Scientist: The target is DUF7668 domain-containing protein: MGIFDDFEYKEKCQNEEKVIEVLKKILRAIHLNNYRDIMDCVDGLEVDDVRELLEYIYDSLQLNDFDKIDEYGVECNFHPNYEYSQLQVYEFNDQTGFAVEYQMTSDSELVDLTLQLEFLYNEDGYKITSIDVDPG

The starting minibinder is: SEFWRELYELIDAWLERTREYLERKAKKYGIDPEEQYRKTLELAEEFLRTVDPSVSAKEAFMELIAKYREEISRPMMEAARR

Here is the predicted structure of the unmutated complex.
Amino acid sequence: MGIFDDFEYKEKCQNEEKVIEVLKKILRAIHLNNYRDIMDCVDGLEVDDVRELLEYIYDSLQLNDFDKIDEYGVECNFHPNYEYSQLQVYEFNDQTGFAVEYQMTSDSELVDLTLQLEFLYNEDGYKITSIDVDPG
Amino acid sequence: SEFWRELYELIDAWLERTREYLERKAKKYGIDPEEQYRKTLELAEEFLRTVDPSVSAKEAFMELIAKYREEISRPMMEAARR
């Protein structure tokens, strides 16, 4: 049962493991506050925009007395009484790609910053063309 | 009332950050940012009328965030993608 099972155009995005691998690389780069490693994973983004995104994340952490964003897979201590997933994936309505959202944590605690990646399909599969955070 | 003070502080700070985010994202997607913010305010108001104060303020706040993601943020992004 894969995270892309509901996609209408899943042939280009069906490799869940490759998507998780790049998500791990990006979260490790955020964990280390290393915007240059993010630049290796994305296409068409300006280095200053990625640098400013990381600055925003770490400014938000400092305001709330958090230190670092956790790497992918650190157990989250948020256990609500409804169905909850840190990771969500949804295909764009025009089927040009898909989005991956990951609720970030620090020391296993949710930090109300959701990492947003946009993947656009191309001839070789897909490329990450957007990185952002929802302050929720 | 420590719960309510903490929860209001969390929501107020979040609404300020969310207004900036919605203006940027809605513009990117060609959506009315004022309408999205109005929906966000209505969601927060309804949440505050029904929230269970027996949990921590942070847990209550994260429940509001989960509702925001499902009812406002995700539909906006799904509908407007190009």
């Amino acid at each position: 049962m894969g995270i892309f099972d509901d996609f209408e155009y899943k042939e280009k995005c069906q490799n869940e493991e490759k998507v998780i691998e790049v998500l791990k690389k990006i979260l490790r780069a955020i964990h280390l506050n290393n915007y240059r490693d993010i630049m290796d994973c994305v296409d068409g983004l300006e280095v200053d925009d990625v640098r400013e995104l990381l600055e925003y994340i770490y400014d938000s952490l400092q305001l709330n007395d958090f230190d670092k964003i956790d790497e992918y897979g650190v157990e989250c201590n948020f256990h609500p009484n409804y169905e909850y997933s840190q990771l969500q994936v949804y295909e764009f309505n025009d089927q040009t790609g898909f989005a991956v959202e990951y609720q970030m944590t620090s020391d296993s605690e949710l930090v109300d910053l959701t990492l947003q990646l946009e993947f656009l399909y191309n001839e070789d599969g897909y490329k990450i063309t957007s990185i952002d955070v929802d302050p929720g | 009332s420590e719960f309510w003070r903490e929860l209001y502080e969390l929501i107020d700070a979040w609404l300020e950050r969310t207004r900036e985010y919605l203006e940027r994202k809605a513009k990117k997607y060609g959506i009315d940012p004022e309408e999205q913010y109005r929906k966000t305010l209505e969601l927060a108001e309804e949440f505050l009328r029904t929230v269970d104060p027996s949990v921590s303020a942070k847990e209550a706040f994260m429940e509001l965030i989960a509702k925001y993601r499902e009812e406002i943020s995700r539909p906006m992004m799904e509908a407007a993608r190009r």

Colleague: All the structures and binding outcomes here are computed, not measured.

Scientist: The first design puts asparagine in place of the binder's Arg81, which rests against the target's Phe92 and forms a salt bridge with Glu118. What happens?

Colleague: Predicted affinity rises, and this becomes the baseline. Asn81 only grazes the target's Asn93, so its own contacts don't explain the gain.

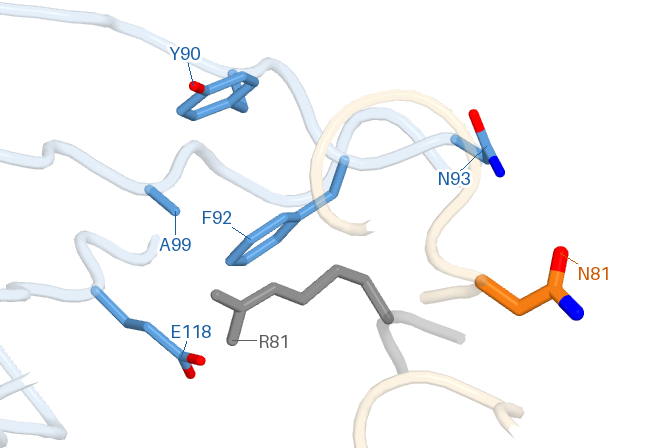
Asparagine (orange) in place of Arg81 (gray), with target residues in blue, including Phe92, Asn93 and Glu118. Dashes in these pictures mark polar contacts in a single prediction; the text follows the consensus of the predictions, so the two can differ.

Scientist: What about aspartate in place of Trp14, plus threonine in place of Tyr29? In helix 1, Trp14 hydrogen-bonds to the target's Pro135 backbone, and Tyr29 brushes its Glu118.

Colleague: That is a far poorer predicted binder. Thr29 has no lasting contact, and Asp14 sits near the target's Asp112. Repulsion may contribute, but the swaps' effects can't be separated.

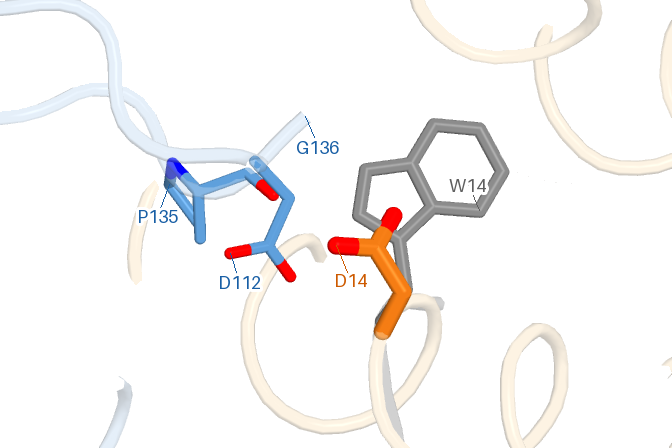
Aspartate in place of Trp14, with target Asp112, Pro135 and Gly136.

Scientist: And glycine in place of Lys25, which pairs with the target's Asp132?

Colleague: Predicted affinity falls. Gly25 makes no steady contact. The lost salt bridge probably matters, and glycine may also loosen helix 1.

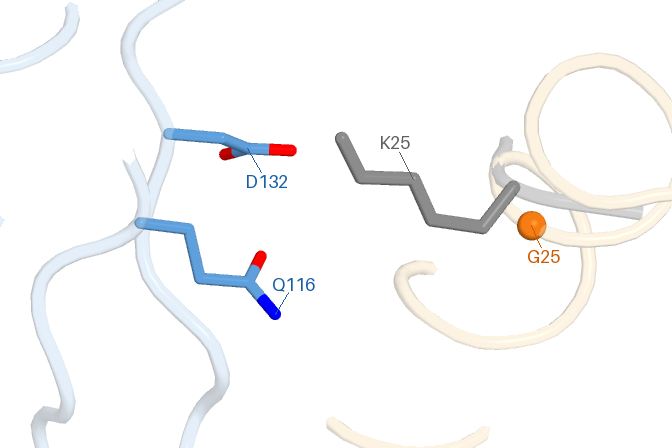
Glycine in place of Lys25, with target Gln116 and Asp132.

Scientist: In helix 3, Met77 lies against the target's Tyr90 and Glu101. How does tyrosine in place of Met77 fare?

Colleague: It is predicted to destabilize the complex. Tyr77 keeps both neighbors, reaches target Ala99 and hydrogen-bonds to Glu101 and Gln116. However, the binder's Lys58, Ile65 and Tyr68 lose contacts, so the bulkier ring may shift the helix.

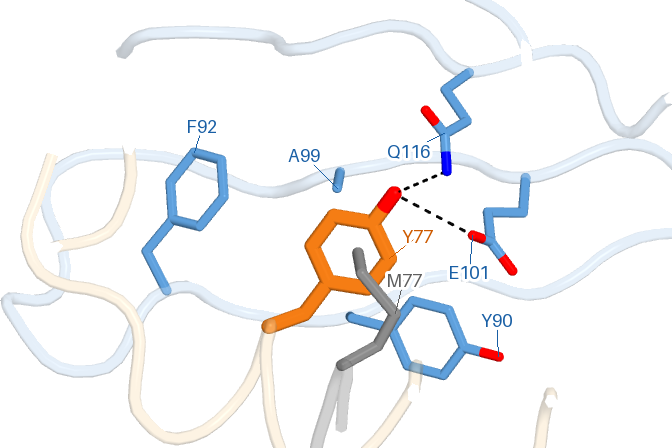
Tyrosine in place of Met77, with target Tyr90, Ala99, Glu101 and Gln116.

Scientist: What about tyrosine in place of Asn81, which just skims the target's Asn93?

Colleague: It is a better predicted binder and the new baseline. Tyr81 nestles against target Tyr90, Phe92 and Ala99, with a backbone hydrogen bond to Asn93. A ring probably suits this largely nonpolar patch better than asparagine or arginine does.

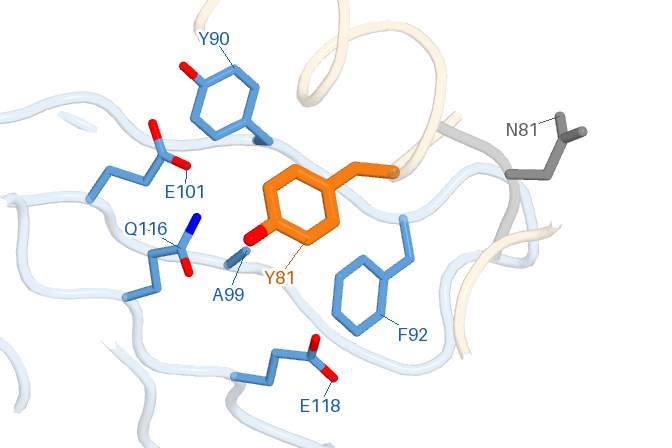
Tyrosine in place of Asn81, the old binder overlaid on the new pose, with target Tyr90, Phe92 and Ala99.

Scientist: And leucine in place of Phe61, the helix 3 residue touching the target's Asn64 and Asp112?

Colleague: Predicted affinity falls sharply. Leu61 holds neither contact, and the binder's Arg17 loses target Tyr56 and Ser60. Leucine apparently lacks the reach or flat face needed here.

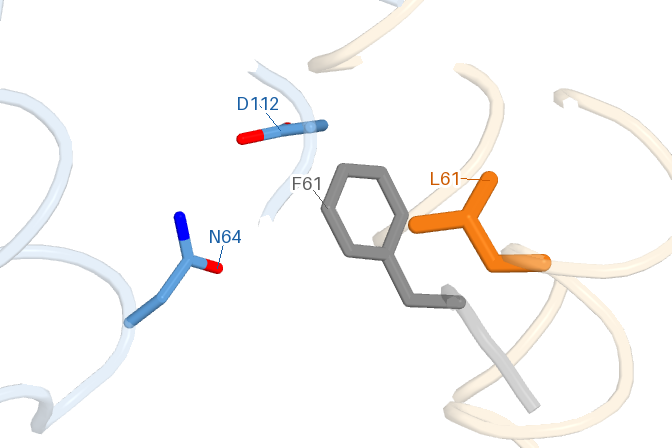
Leucine in place of Phe61, with target Asn64 and Asp112.

Scientist: On helix 1, Tyr21 hydrogen-bonds to the target's Gln116 and Asp134 and lies along Val133 to Pro135. What does serine in place of Tyr21 do?

Colleague: It gives a poorer predicted binder. Ser21 retains only the Pro135 contact, probably being too short to span the target's strands.

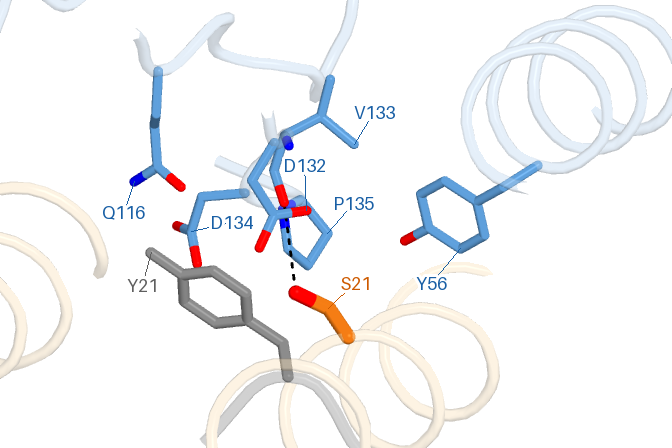
Serine in place of Tyr21, with target Gln116 and Asp132 to Pro135.

Scientist: Next is leucine in place of Lys25, with lysine in place of Ser73. Lys25 bonds to the target's Gln116 and Asp132, while Ser73, in helix 3, hydrogen-bonds to target Asp134.

Colleague: The pair is predicted to destabilize the complex greatly. Lys73 gains salt bridges to target Glu101 and Asp134, while Leu25 loses its partners. Losing Lys25 plausibly hurts, as with glycine, but Lys73 may share the blame.

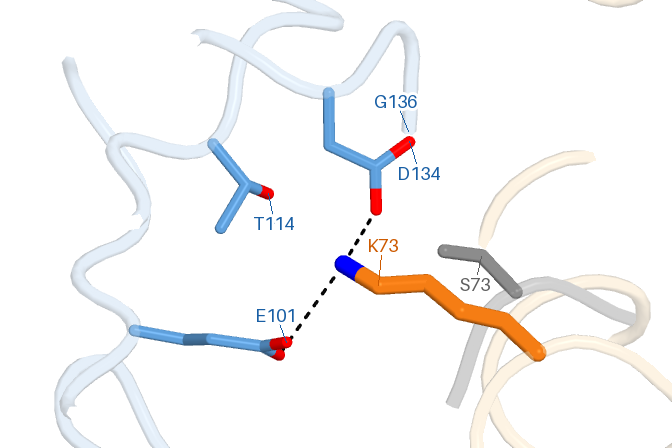
Lysine in place of Ser73, with target Glu101 and Asp134.

Scientist: Helix 1 also forms a salt bridge to the target's Asp132 through Arg24. What about glutamine in place of Arg24?

Colleague: Predicted affinity falls. Gln24 finds no stable partner, suggesting that a neutral polar group can't stand in for the positive charge.

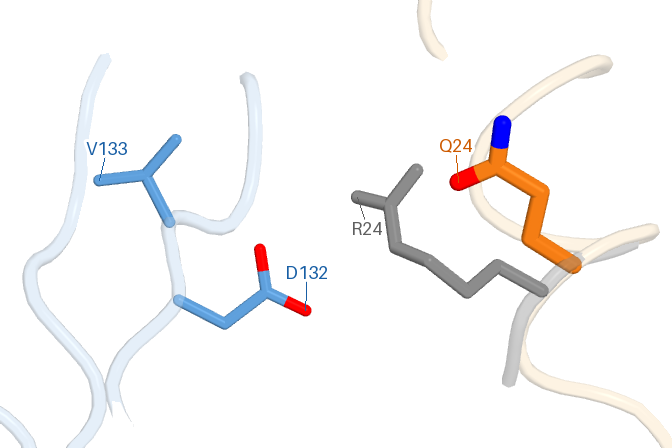
Glutamine in place of Arg24, with target Asp132 and Val133.

Scientist: And glutamate in place of Arg24, at that same salt bridge?

Colleague: It too is a poorer predicted binder than the baseline. Glu24 doesn't engage the target, again consistent with Asp132 favoring a positive partner.

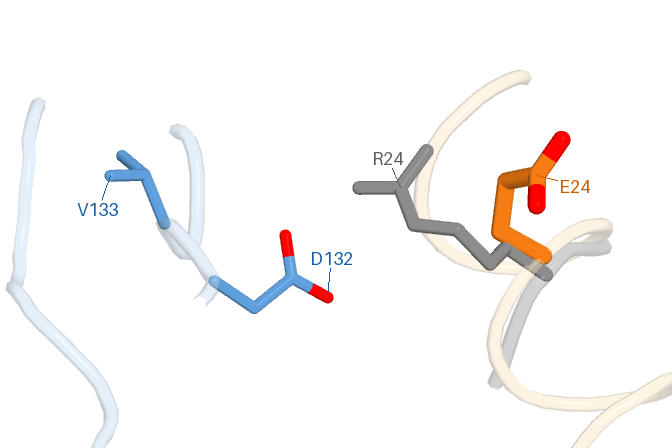
Glutamate in place of Arg24, with target Asp132 and Val133.

Scientist: How about aspartate in place of both Thr18 and Ser73? Thr18 grazes the target's Pro135, and Ser73 hydrogen-bonds to its Asp134.

Colleague: Predicted affinity falls. Asp18 still only grazes Pro135, while Asp73 brings a negative charge close to Asp134. Repulsion is plausible, though neither swap is isolated.

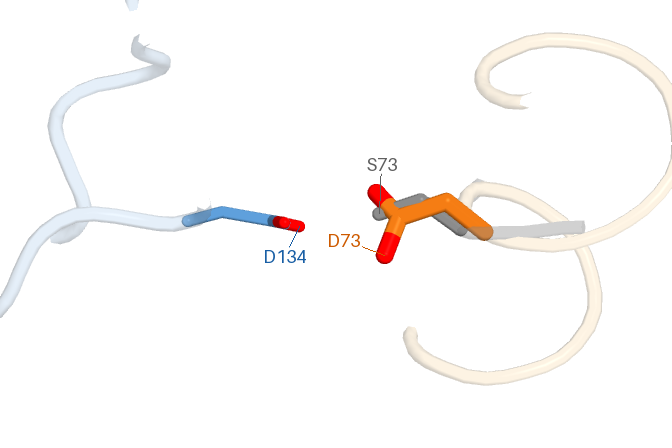
Aspartate in place of Ser73, with target Asp134.

Scientist: In this baseline, Tyr29 hydrogen-bonds to the target's Glu118. What comes of arginine in place of Tyr29?

Colleague: It is predicted to destabilize the complex. Arg29 merely brushes target Gln116 and Glu118, forming no salt bridge. The stiffer tyrosine may position its bonding group better.

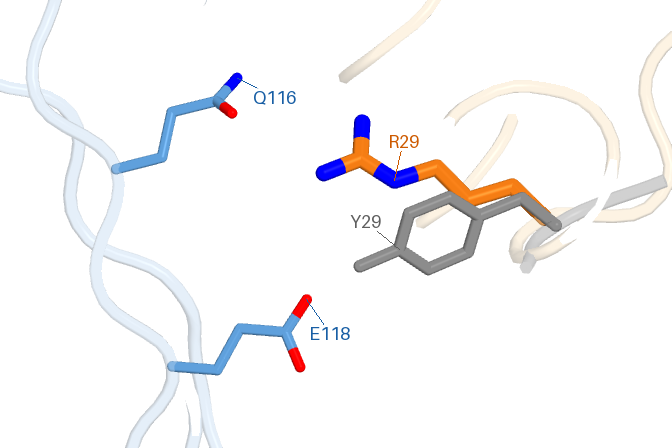
Arginine in place of Tyr29, with target Gln116 and Glu118.

Scientist: And alanine in place of Ser73, the hydrogen-bond partner of the target's Asp134?

Colleague: Predicted affinity is about the same, so the baseline stays. Ala73 scarcely reaches Asp134, suggesting that the hydrogen bond contributes little.

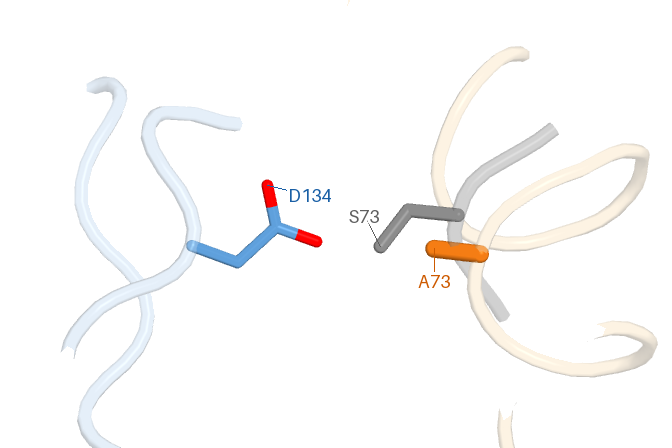
Alanine in place of Ser73, with target Asp134.

Scientist: What about asparagine in place of Tyr21, which spans the target's Gln116 and Val133 to Pro135?

Colleague: That is a poorer predicted binder. Like serine, Asn21 touches only Pro135. Small polar side chains seem unable to replace tyrosine's combined packing and hydrogen bonding.

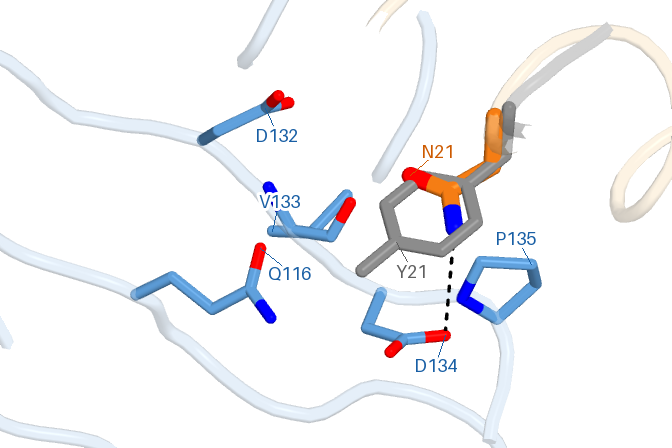
Asparagine in place of Tyr21, with target Gln116 and Asp132 to Pro135.

Scientist: And tyrosine in place of Phe61, against the target's Asn64 and Asp112?

Colleague: Predicted affinity hardly moves, and Phe61 stays. Tyr61 lies against Asp112 and hydrogen-bonds to it. Given the leucine result, the aromatic ring is probably what counts.

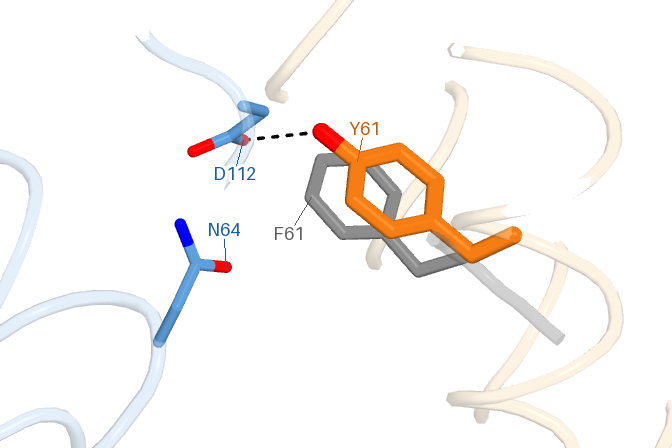
Tyrosine in place of Phe61, with target Asn64 and Asp112.

Scientist: Glu70, in helix 3, leans on the target's Tyr82. What does glutamine in place of Glu70 do?

Colleague: It gives a comparable predicted binder and isn't kept. Gln70 touches the same loop residue, so the charge seems unimportant.

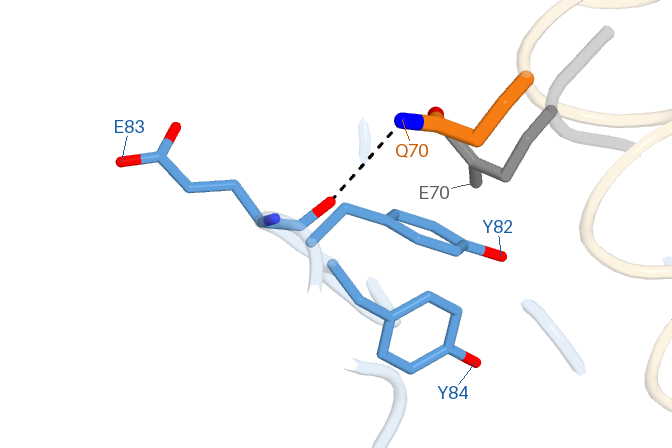
Glutamine in place of Glu70, with target Tyr82, Glu83 and Tyr84.

Scientist: What about arginine in place of Glu6, with valine in place of Thr18? In helix 1, Glu6 has no steady target contact, and Thr18 skims the target's Pro135.

Colleague: Together they are predicted to stabilize the complex, and both join the baseline. Arg6 forms a salt bridge with target Asp65 and hydrogen-bonds to the Leu63 backbone, while Val18 settles against Pro135. Charge pairing, nonpolar packing or both could be responsible.

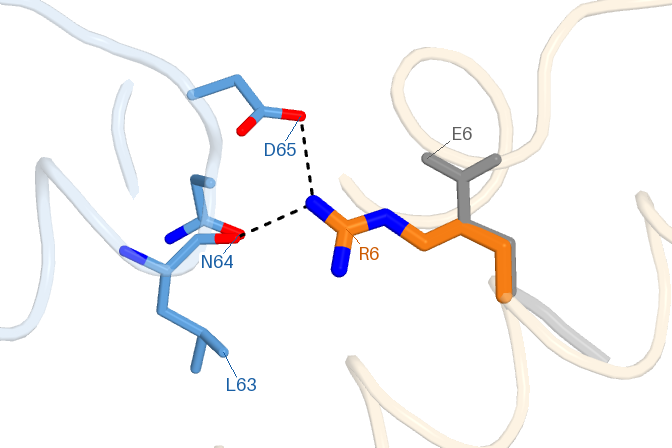
Arginine in place of Glu6, with target Leu63, Asn64 and Asp65.

Scientist: And glutamine in place of Glu63, where helix 3 meets the target's Phe78?

Colleague: Predicted affinity is essentially unchanged, and Glu63 remains. Gln63 loses the contact, which therefore seems dispensable.

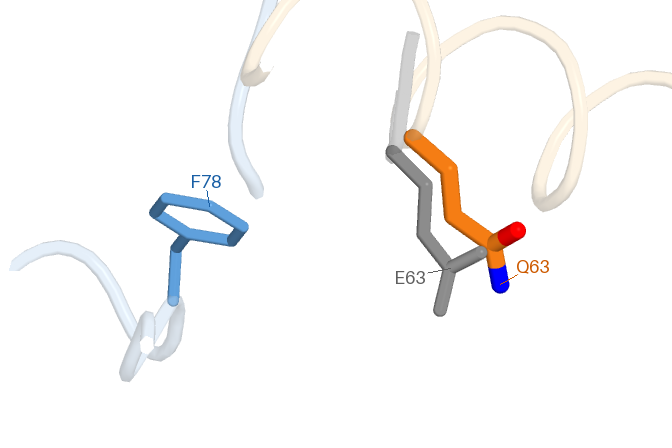
Glutamine in place of Glu63, with target Phe78.

Scientist: Which design is best overall?

Colleague: The one carrying Arg6, Val18 and Tyr81, a far better predicted binder than the start, with a confidently modelled interface: SEFWRRLYELIDAWLERVREYLERKAKKYGIDPEEQYRKTLELAEEFLRTVDPSVSAKEAFMELIAKYREEISRPMMEAAYR

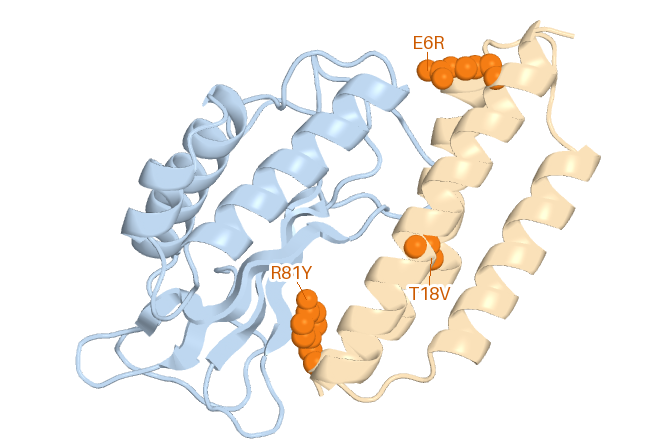
The final complex, with the target pale blue, the binder pale orange and side chains that differ from the start as orange spheres.

Scientist: So what does this target want from a binder?

Colleague: The predictions favor aromatic rings at key binder positions: Tyr21 across the target's Gln116 and Val133 to Pro135, phenylalanine or tyrosine at 61 against its Asp112, and Tyr81 on its Tyr90, Phe92 and Ala99 patch. They also favor positive Arg24 and Lys25 beside target Asp132, and Tyr29 by target Glu118. The binder's Arg6 and Val18 are supported only as a pair, while its positions 63, 70 and 73 tolerate mild swaps.

They disfavor shrinking Tyr21 or Phe61, removing the positive charges at 24 and 25, and probably placing acidic groups near the target's Asp112 or Asp134. Methionine is preferred to tyrosine at 77, where extra hydrogen bonds still come with lower predicted affinity.